# Mutations in an antibody Fv against a PadR-family protein

The target was transcription regulator PadR N-terminal domain-containing protein.

Target sequence: MKISKELLKGSTSILLLSQLARGDLYGYELVKEIEKRSEGVFALKEGTLYPLLHALEAEQWVESYWSEQQGRKRKYYRITERGLKGLQEKKQEWQAYKVAVERVVGEGWA

Starting Fv, with the heavy and light chains each numbered sequentially: VH: QVQLVQSGAEVKKPGASVKVSCKASGYTFTGYPIHWVRQAPGQGLEWMGYIFPKNGGALYNEKFKGKATMTSDTSASTAYMELSSLRSDDTAVYYCARALDLLYQDLAYWGQGTTVTVSS VL: DIVMTQSPSTLSASVGDRVTITCKASQSVDDDLAWYQQKPGKAPKLLISDASTLQSGVPSRFSGSGSGTEFTLTISSLQPDDFATYFCQQTDSLPFTFGQGTKLEIK

Structure prediction before any mutation:
């Protein structure tokens, strides 16, 4: 099932931050982990991924560094302490949103 | 209302440099990337890259690395693109643009374009 | 780089005609495709995002369809204001790339 771009906009930052909370990753790993864990539902593209990573970095929720892995220099991303706090807030917001939607849509939805 | 106003036309000789400006208004300048797009005479459009003004981070199309340098001045709500070591094939109209939203980079707002002519 | 190939390069048509412009990607770009209109001496104007989403203020005679590698822009009844050059652009992968353009001329 393909998720609309409007719903994806609302969830993309929480997806990235949640994966980075598990460990530092570079862009390809981020995309692959999200796709795998969502069983293909969330397949982020470079055109979406990197502008969002830059925005999170600008808010100091994420930072980046260069590291050599498998003979190749790659840009890794790391969630900051500020980003962990932001992730917790976004999880709470998402939970409230989910509950509210289910109440309006009713039992036929879930 | 979002507006992007660019600096005027430039005529340069080979080997010189040029700095094109793009003044933004009608939105929070630091909240969105500014993209740069090139159009050579009678040709199509080429995406050059973007700059994120809040931290000055830039992402370049590899084709233009070393040729273009993107900067911004947040106090003036202005983005800049400098082209170095100009050659005749750098003659083009250069546009700045902003996407409709932060995540998806469909370019909804465009500057009027700046013509850069490089002639010997 | 993803190559975007438009056809035809030039299209001659009359007011009232239905015209179709196609854009083919060298690999799948899902629905991350935009259409732009450009008139001489002017900046491009975004017409359609996400392959089929009509932008605010764009006449309903414009429509877009397609996904994956093949996309179309259709003008159902051509008006004098529609004679311009049209570009597709993919925003799936970096670098973003445009088609070479389709010039729509009055017959």

Every structure here, like every gain, loss or tie, was estimated by computation rather than measured.

## Light D31E

Light D31E, in CDR-L1, came out level with the starting design in the prediction and was not kept. The aspartate had formed salt bridges with target K2 and K5, whereas the glutamate, one methylene longer, found no lasting partner. Elsewhere, heavy L103 picked up a contact with target L52. Either the two bridges were worth little or the new packing offset their loss.

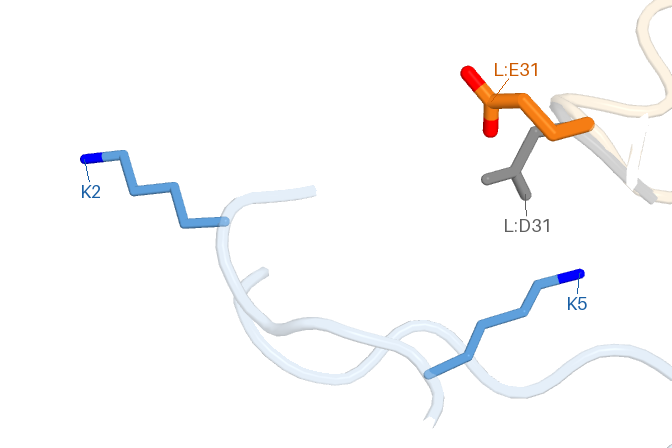
Light D31E beside target K2 and K5, with the old side chain in gray, the new one in orange and the target residues in blue. Here and below, any dashes link polar atoms that lie close in one sampled model; the discussion ignores those that don't recur across predictions.

## Heavy D101M

The CDR-H3 mutant heavy D101M fell behind the starting design in the prediction. The aspartate had lain against target K9 and paired with its charge. With methionine there, the Fv could not be placed reliably on the target. Methionine can cover the aliphatic stem of a lysine but offers little to its ammonium group, so the missing charge was the likely cause.

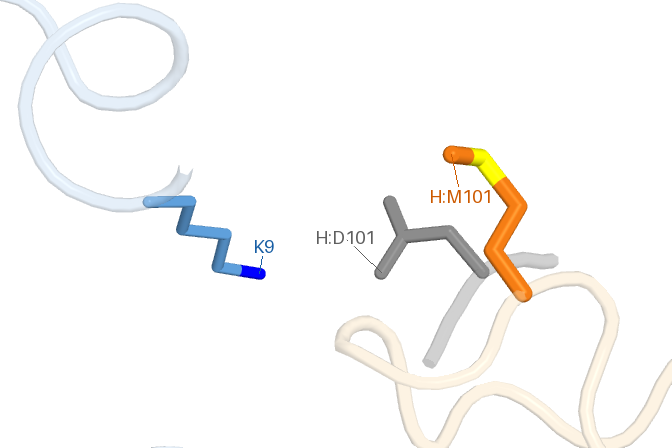
Heavy D101M, shown with target K9.

## Light D30G

Light D30G, in CDR-L1, also came out behind the start. A salt bridge to target K45 went with the side chain, and the model gave no trustworthy binding mode for the mutant. Glycine may also have loosened the loop, an effect that could not be separated from the loss of the acid.

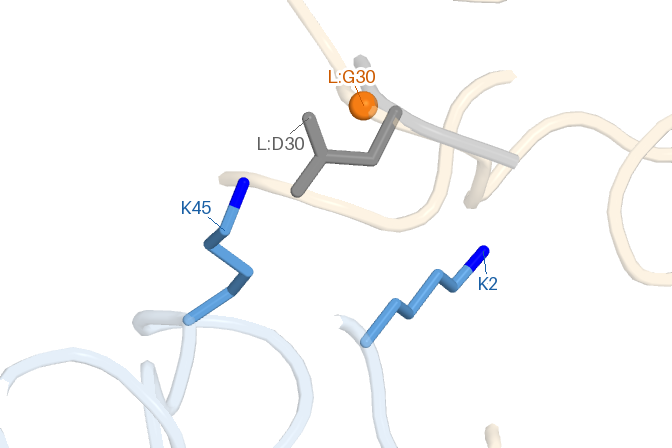
Light D30G with target K2 and K45.

## Heavy P33F

Heavy P33F, in CDR-H1, came out ahead in the prediction and became the current lead. The proline had made no consistent contact, but the phenylalanine reached P51 and H54 on a target helix. Proline and histidine rings both make good surfaces for an aromatic side chain. That packing apparently outweighed two losses: the hydrogen bond from heavy Y50 to target H54, and the contact between heavy L103 and target T12.

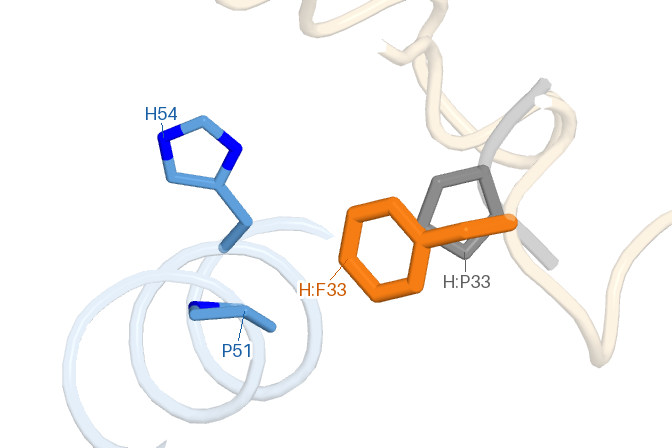
Heavy P33F next to target P51 and H54.

## Heavy Y104P

With heavy Y104P, in CDR-H3, the design dropped far behind the current lead. The tyrosine had rested against target K5, and the proline mutant had no well-defined position on the target. Proline removes the aromatic ring, takes away the backbone NH and restricts the loop's conformation, and any of these could have contributed.

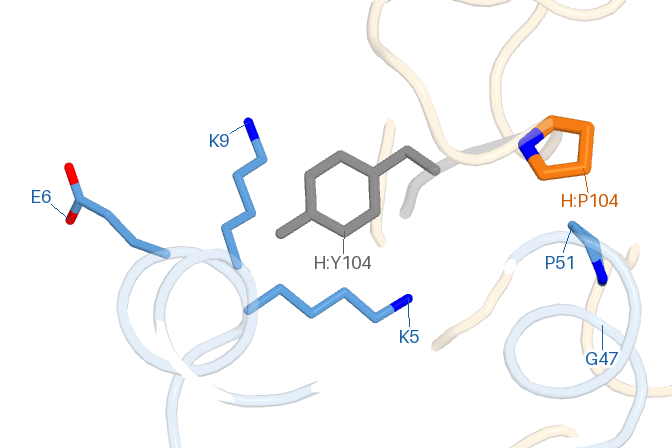
The heavy Y104P mutant laid onto the earlier design's pose, with target K5, E6, K9, G47 and P51.

## Heavy F33V

The prediction put heavy F33V behind the current lead. Valine held neither of the phenylalanine's contacts with target P51 and H54, although heavy F52 now touched that histidine. Hydrophobic character alone seemed insufficient here, presumably because a short, branched side chain could not span the gap to the helix.

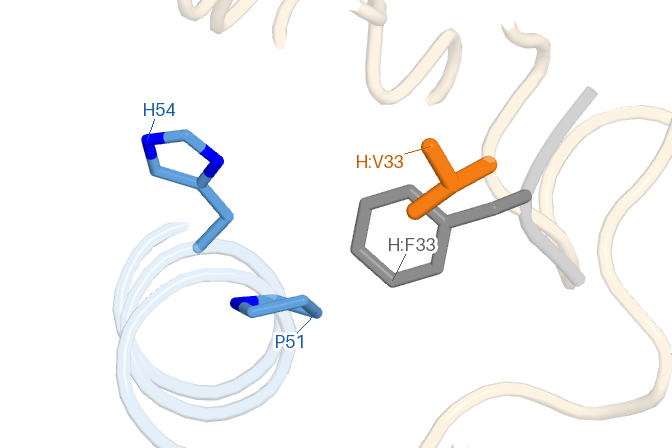
Heavy F33V, with target P51 and H54 drawn.

## Heavy F33A

Heavy F33A likewise finished behind, so the phenylalanine stayed. Alanine lost touch with target P51 and H54, and its neighbours adjusted. Heavy Y50 regained its hydrogen bond to target H54, while heavy F52 left target A58 for P51 and H54. These substitute contacts evidently did not make up for the ring at heavy position 33.

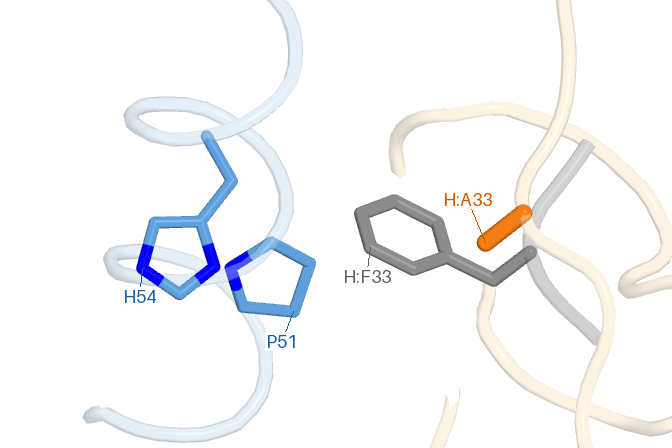
A close view of heavy F33A and target P51 and H54.

## Light D92Q

Light D92Q, in CDR-L3, came out behind the current lead. Like the aspartate, the glutamine lay against target K45 and made a main-chain hydrogen bond to target G47, and it added another to target E46. Target K45 meanwhile switched its salt bridge from light D30 to light D32.

These contacts did not clearly explain the decline. Reduced negative charge near the lysine was a possible cause, although light D92 had no salt bridge of its own in the model of this lead.

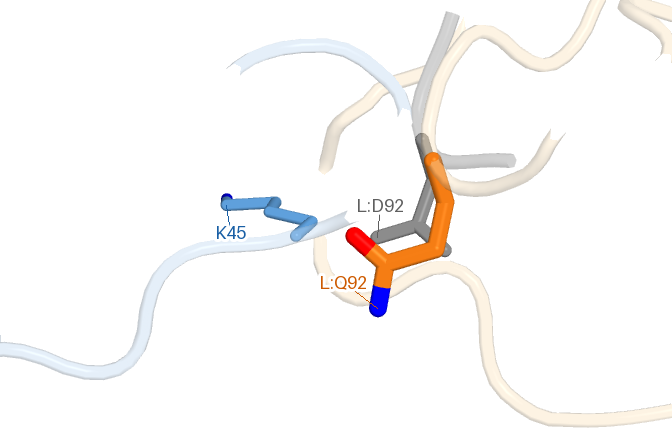
Light D92Q alongside target K45.

## Light L94V

Light L94V, also in CDR-L3, landed far behind in the prediction. The leucine had packed against target E46 and Y50, with a backbone hydrogen bond to the former, and the valine mutant yielded no dependable complex. Valine is shorter and branches closer to the main chain, so it may have both fallen short of that surface and disturbed the hydrogen bond.

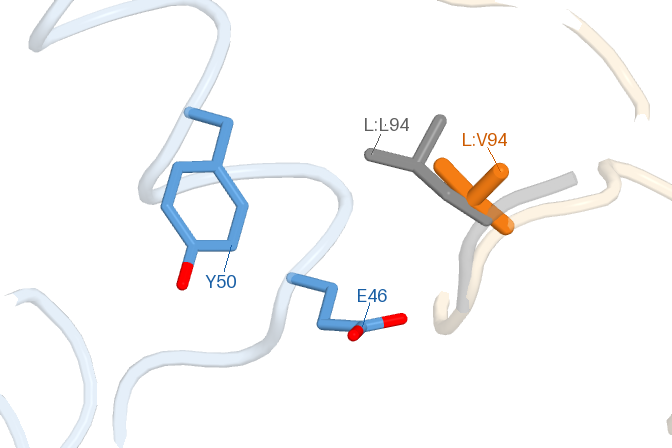
Light D92's loop neighbour mutation L94V, shown with target E46 and Y50.

## Heavy D106Y

Heavy D106Y, in CDR-H3, moved ahead in the prediction and joined heavy P33F in the current lead. The aspartate had not engaged the target steadily, whereas the tyrosine made a hydrogen bond to target K5. That lysine already had light-chain acids around it, so a polar group long enough to reach it was probably more useful than another charge at a distance.

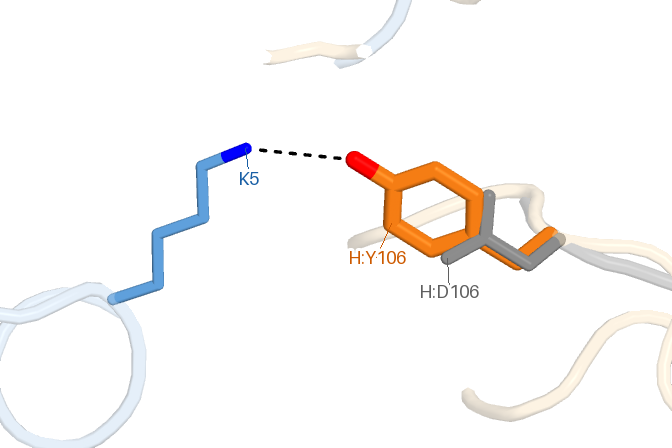
Heavy D106Y and target K5.

## Heavy F33L

Heavy F33L came out behind the new lead. Leucine kept the contact with target P51 but lost target H54, which again formed a hydrogen bond with heavy Y50. Of the five residues seen at this position, only phenylalanine covered both target rings, which suggested that its size and flat face were what mattered.

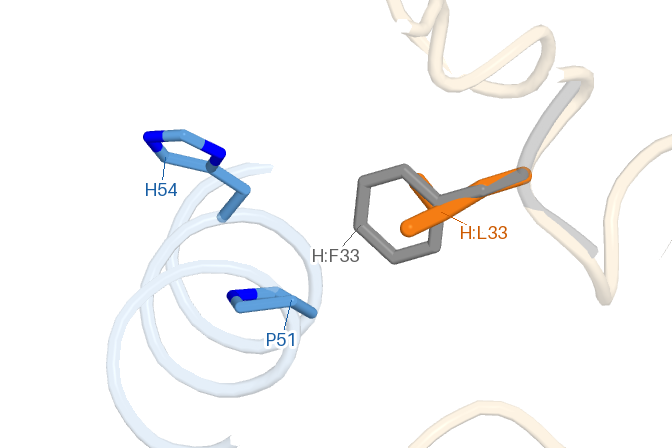
Heavy F33L viewed with target P51 and H54.

## Heavy F52M

The CDR-H2 mutation heavy F52M pulled ahead and was carried forward, making the current lead heavy P33F/F52M/D106Y. The phenylalanine had touched target A55 and A58. Methionine touched only the latter, but the hydrogen bond from heavy Y50 to target H54 returned. A slimmer, flexible side chain may have eased crowding among the aromatics, letting heavy F33 and Y50 both engage the histidine well.

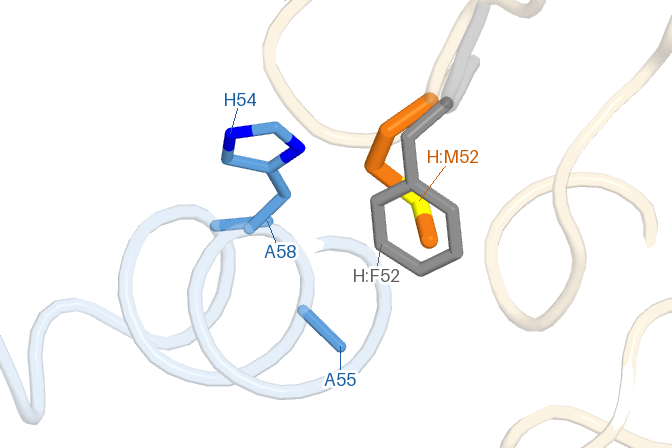
Heavy F52M with target H54, A55 and A58.

## Heavy K54G

Heavy K54G, in the same loop, left the design far behind the current lead. The lysine had lain across target A58 and E59 and formed a salt bridge with the glutamate, and glycine did neither. Heavy M52 also came away from target A58, while heavy F33 gained target A55. The lysine seemed to secure this edge of the interface through charge and packing, though glycine's flexibility may have added to the cost.

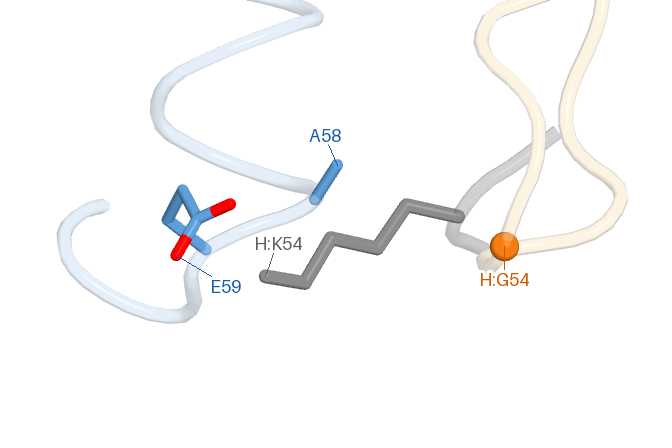
Heavy K54G beside target A58 and E59.

## Heavy Y104A

In the prediction, heavy Y104A came out far behind. The tyrosine's packing against target K5 and K9 gave way to an alanine contact with target P51. The change spread along CDR-H3, as heavy L102 lost target A55 and heavy L103 lost target T12 and T48. Since alanine and proline both fared so poorly, the tyrosine side chain itself probably helped to seat the loop.

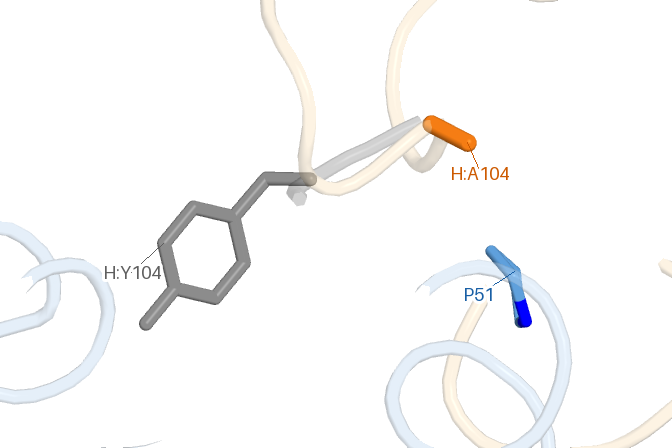
Heavy Y104A near target P51, with the old binder laid onto the new pose.

## Light D31E

Made this time in the triple mutant, light D31E again came out level, and the aspartate was retained. A salt bridge to target K5 was exchanged for one to target K2, and heavy L103 slipped off target T12. Together with the earlier tie, this suggested that the exact length and pairing of this acid mattered little.

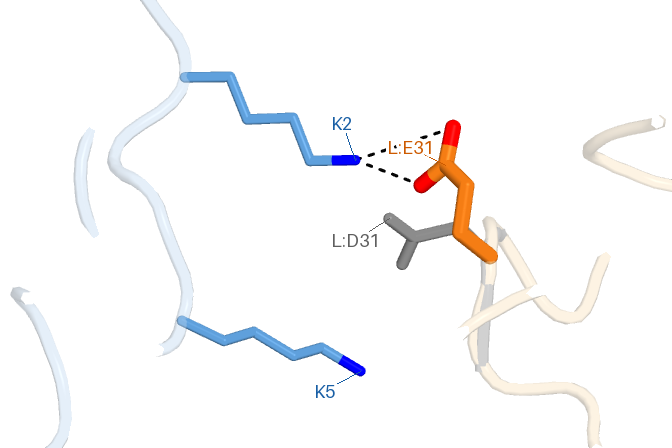
Light D31E in the triple mutant, with target K2 and K5.

## Light D92Y

Light D92Y ended up behind the current lead. Tyrosine preserved the packing against target K45 and the main-chain hydrogen bond to target G47. It lacked the salt bridge to that lysine and the main-chain bond to target E46, both of which the aspartate made in this lead. New contacts, from heavy Y104 to target T48 and from light S93 to target E46, did not compensate. With both glutamine and tyrosine behind, a preference for negative charge was the simplest reading.

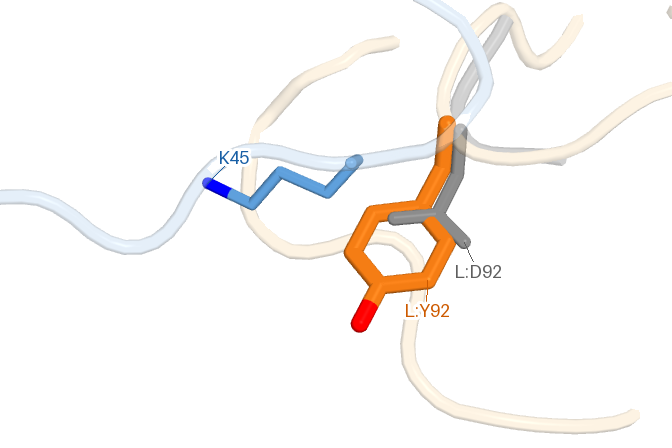
Light D92Y next to target K45.

## Light D50P

Light D50P, in CDR-L2, roughly tied with the current lead in the prediction and was not adopted. Proline still lay against target K5 but could not form the aspartate's salt bridge. The hydrogen bond from heavy Y106 to target K5 and the bridge from light D92 to target K45 also disappeared. The contacts did not explain why this cost so little, though light D31 and D32 may have supplied enough charge around target K5.

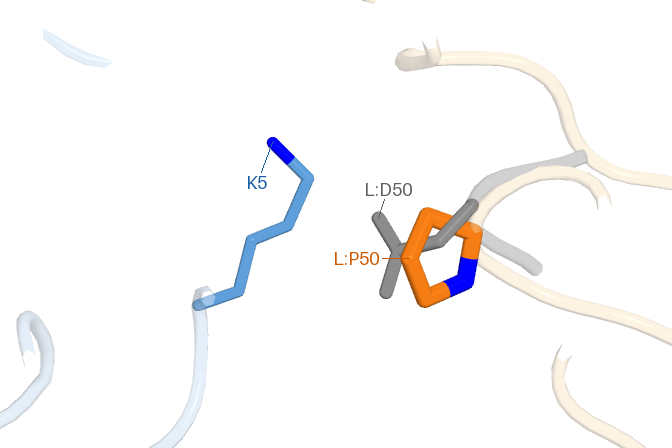
Light D50P, shown with target K5.

## Heavy P33F/F52M/D106Y

The best design of the series carried heavy P33F/F52M/D106Y with an unchanged light chain. It came out far ahead of the start in the prediction, and its interface was modelled with confidence.

Its sequence: VH: QVQLVQSGAEVKKPGASVKVSCKASGYTFTGYFIHWVRQAPGQGLEWMGYIMPKNGGALYNEKFKGKATMTSDTSASTAYMELSSLRSDDTAVYYCARALDLLYQYLAYWGQGTTVTVSS VL: DIVMTQSPSTLSASVGDRVTITCKASQSVDDDLAWYQQKPGKAPKLLISDASTLQSGVPSRFSGSGSGTEFTLTISSLQPDDFATYFCQQTDSLPFTFGQGTKLEIK

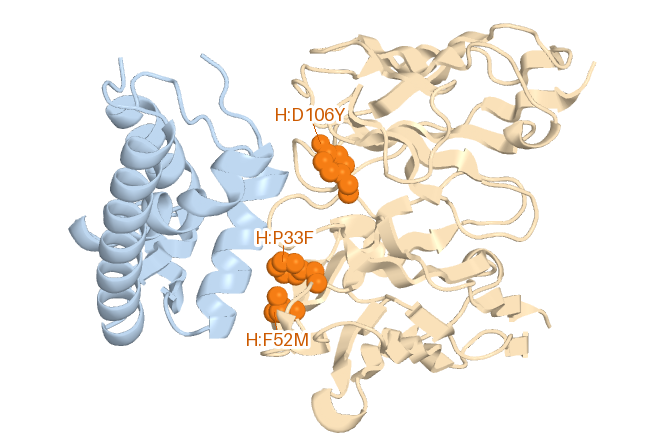
The whole final complex, with the target in pale blue, the binder in pale orange and the side chains that differ from the start as orange spheres.

## What the predictions favored against this target

Along the target helix from P51 to E59, the predictions favored phenylalanine at heavy 33 to cover target P51 and H54, methionine over phenylalanine at heavy 52, and lysine at heavy 54 opposite target E59. Around target K5 and K9, they favored tyrosine at heavy 104 for packing, tyrosine at heavy 106 for a hydrogen bond, and aspartate at heavy 101 for charge. The light chain did best with aspartates at 30 and 92 near target K45, and with leucine at 94 against target E46 and Y50.

The changes most to avoid were losing the ring of heavy Y104, stripping the side chain from heavy K54 and shortening light L94. Smaller residues at heavy 33 and uncharged ones at heavy 101, light 30 or light 92 were also disfavored. Light 31 accepted glutamate and light 50 accepted proline with no clear predicted cost, so a salt bridge in the model did not by itself mark a position as essential.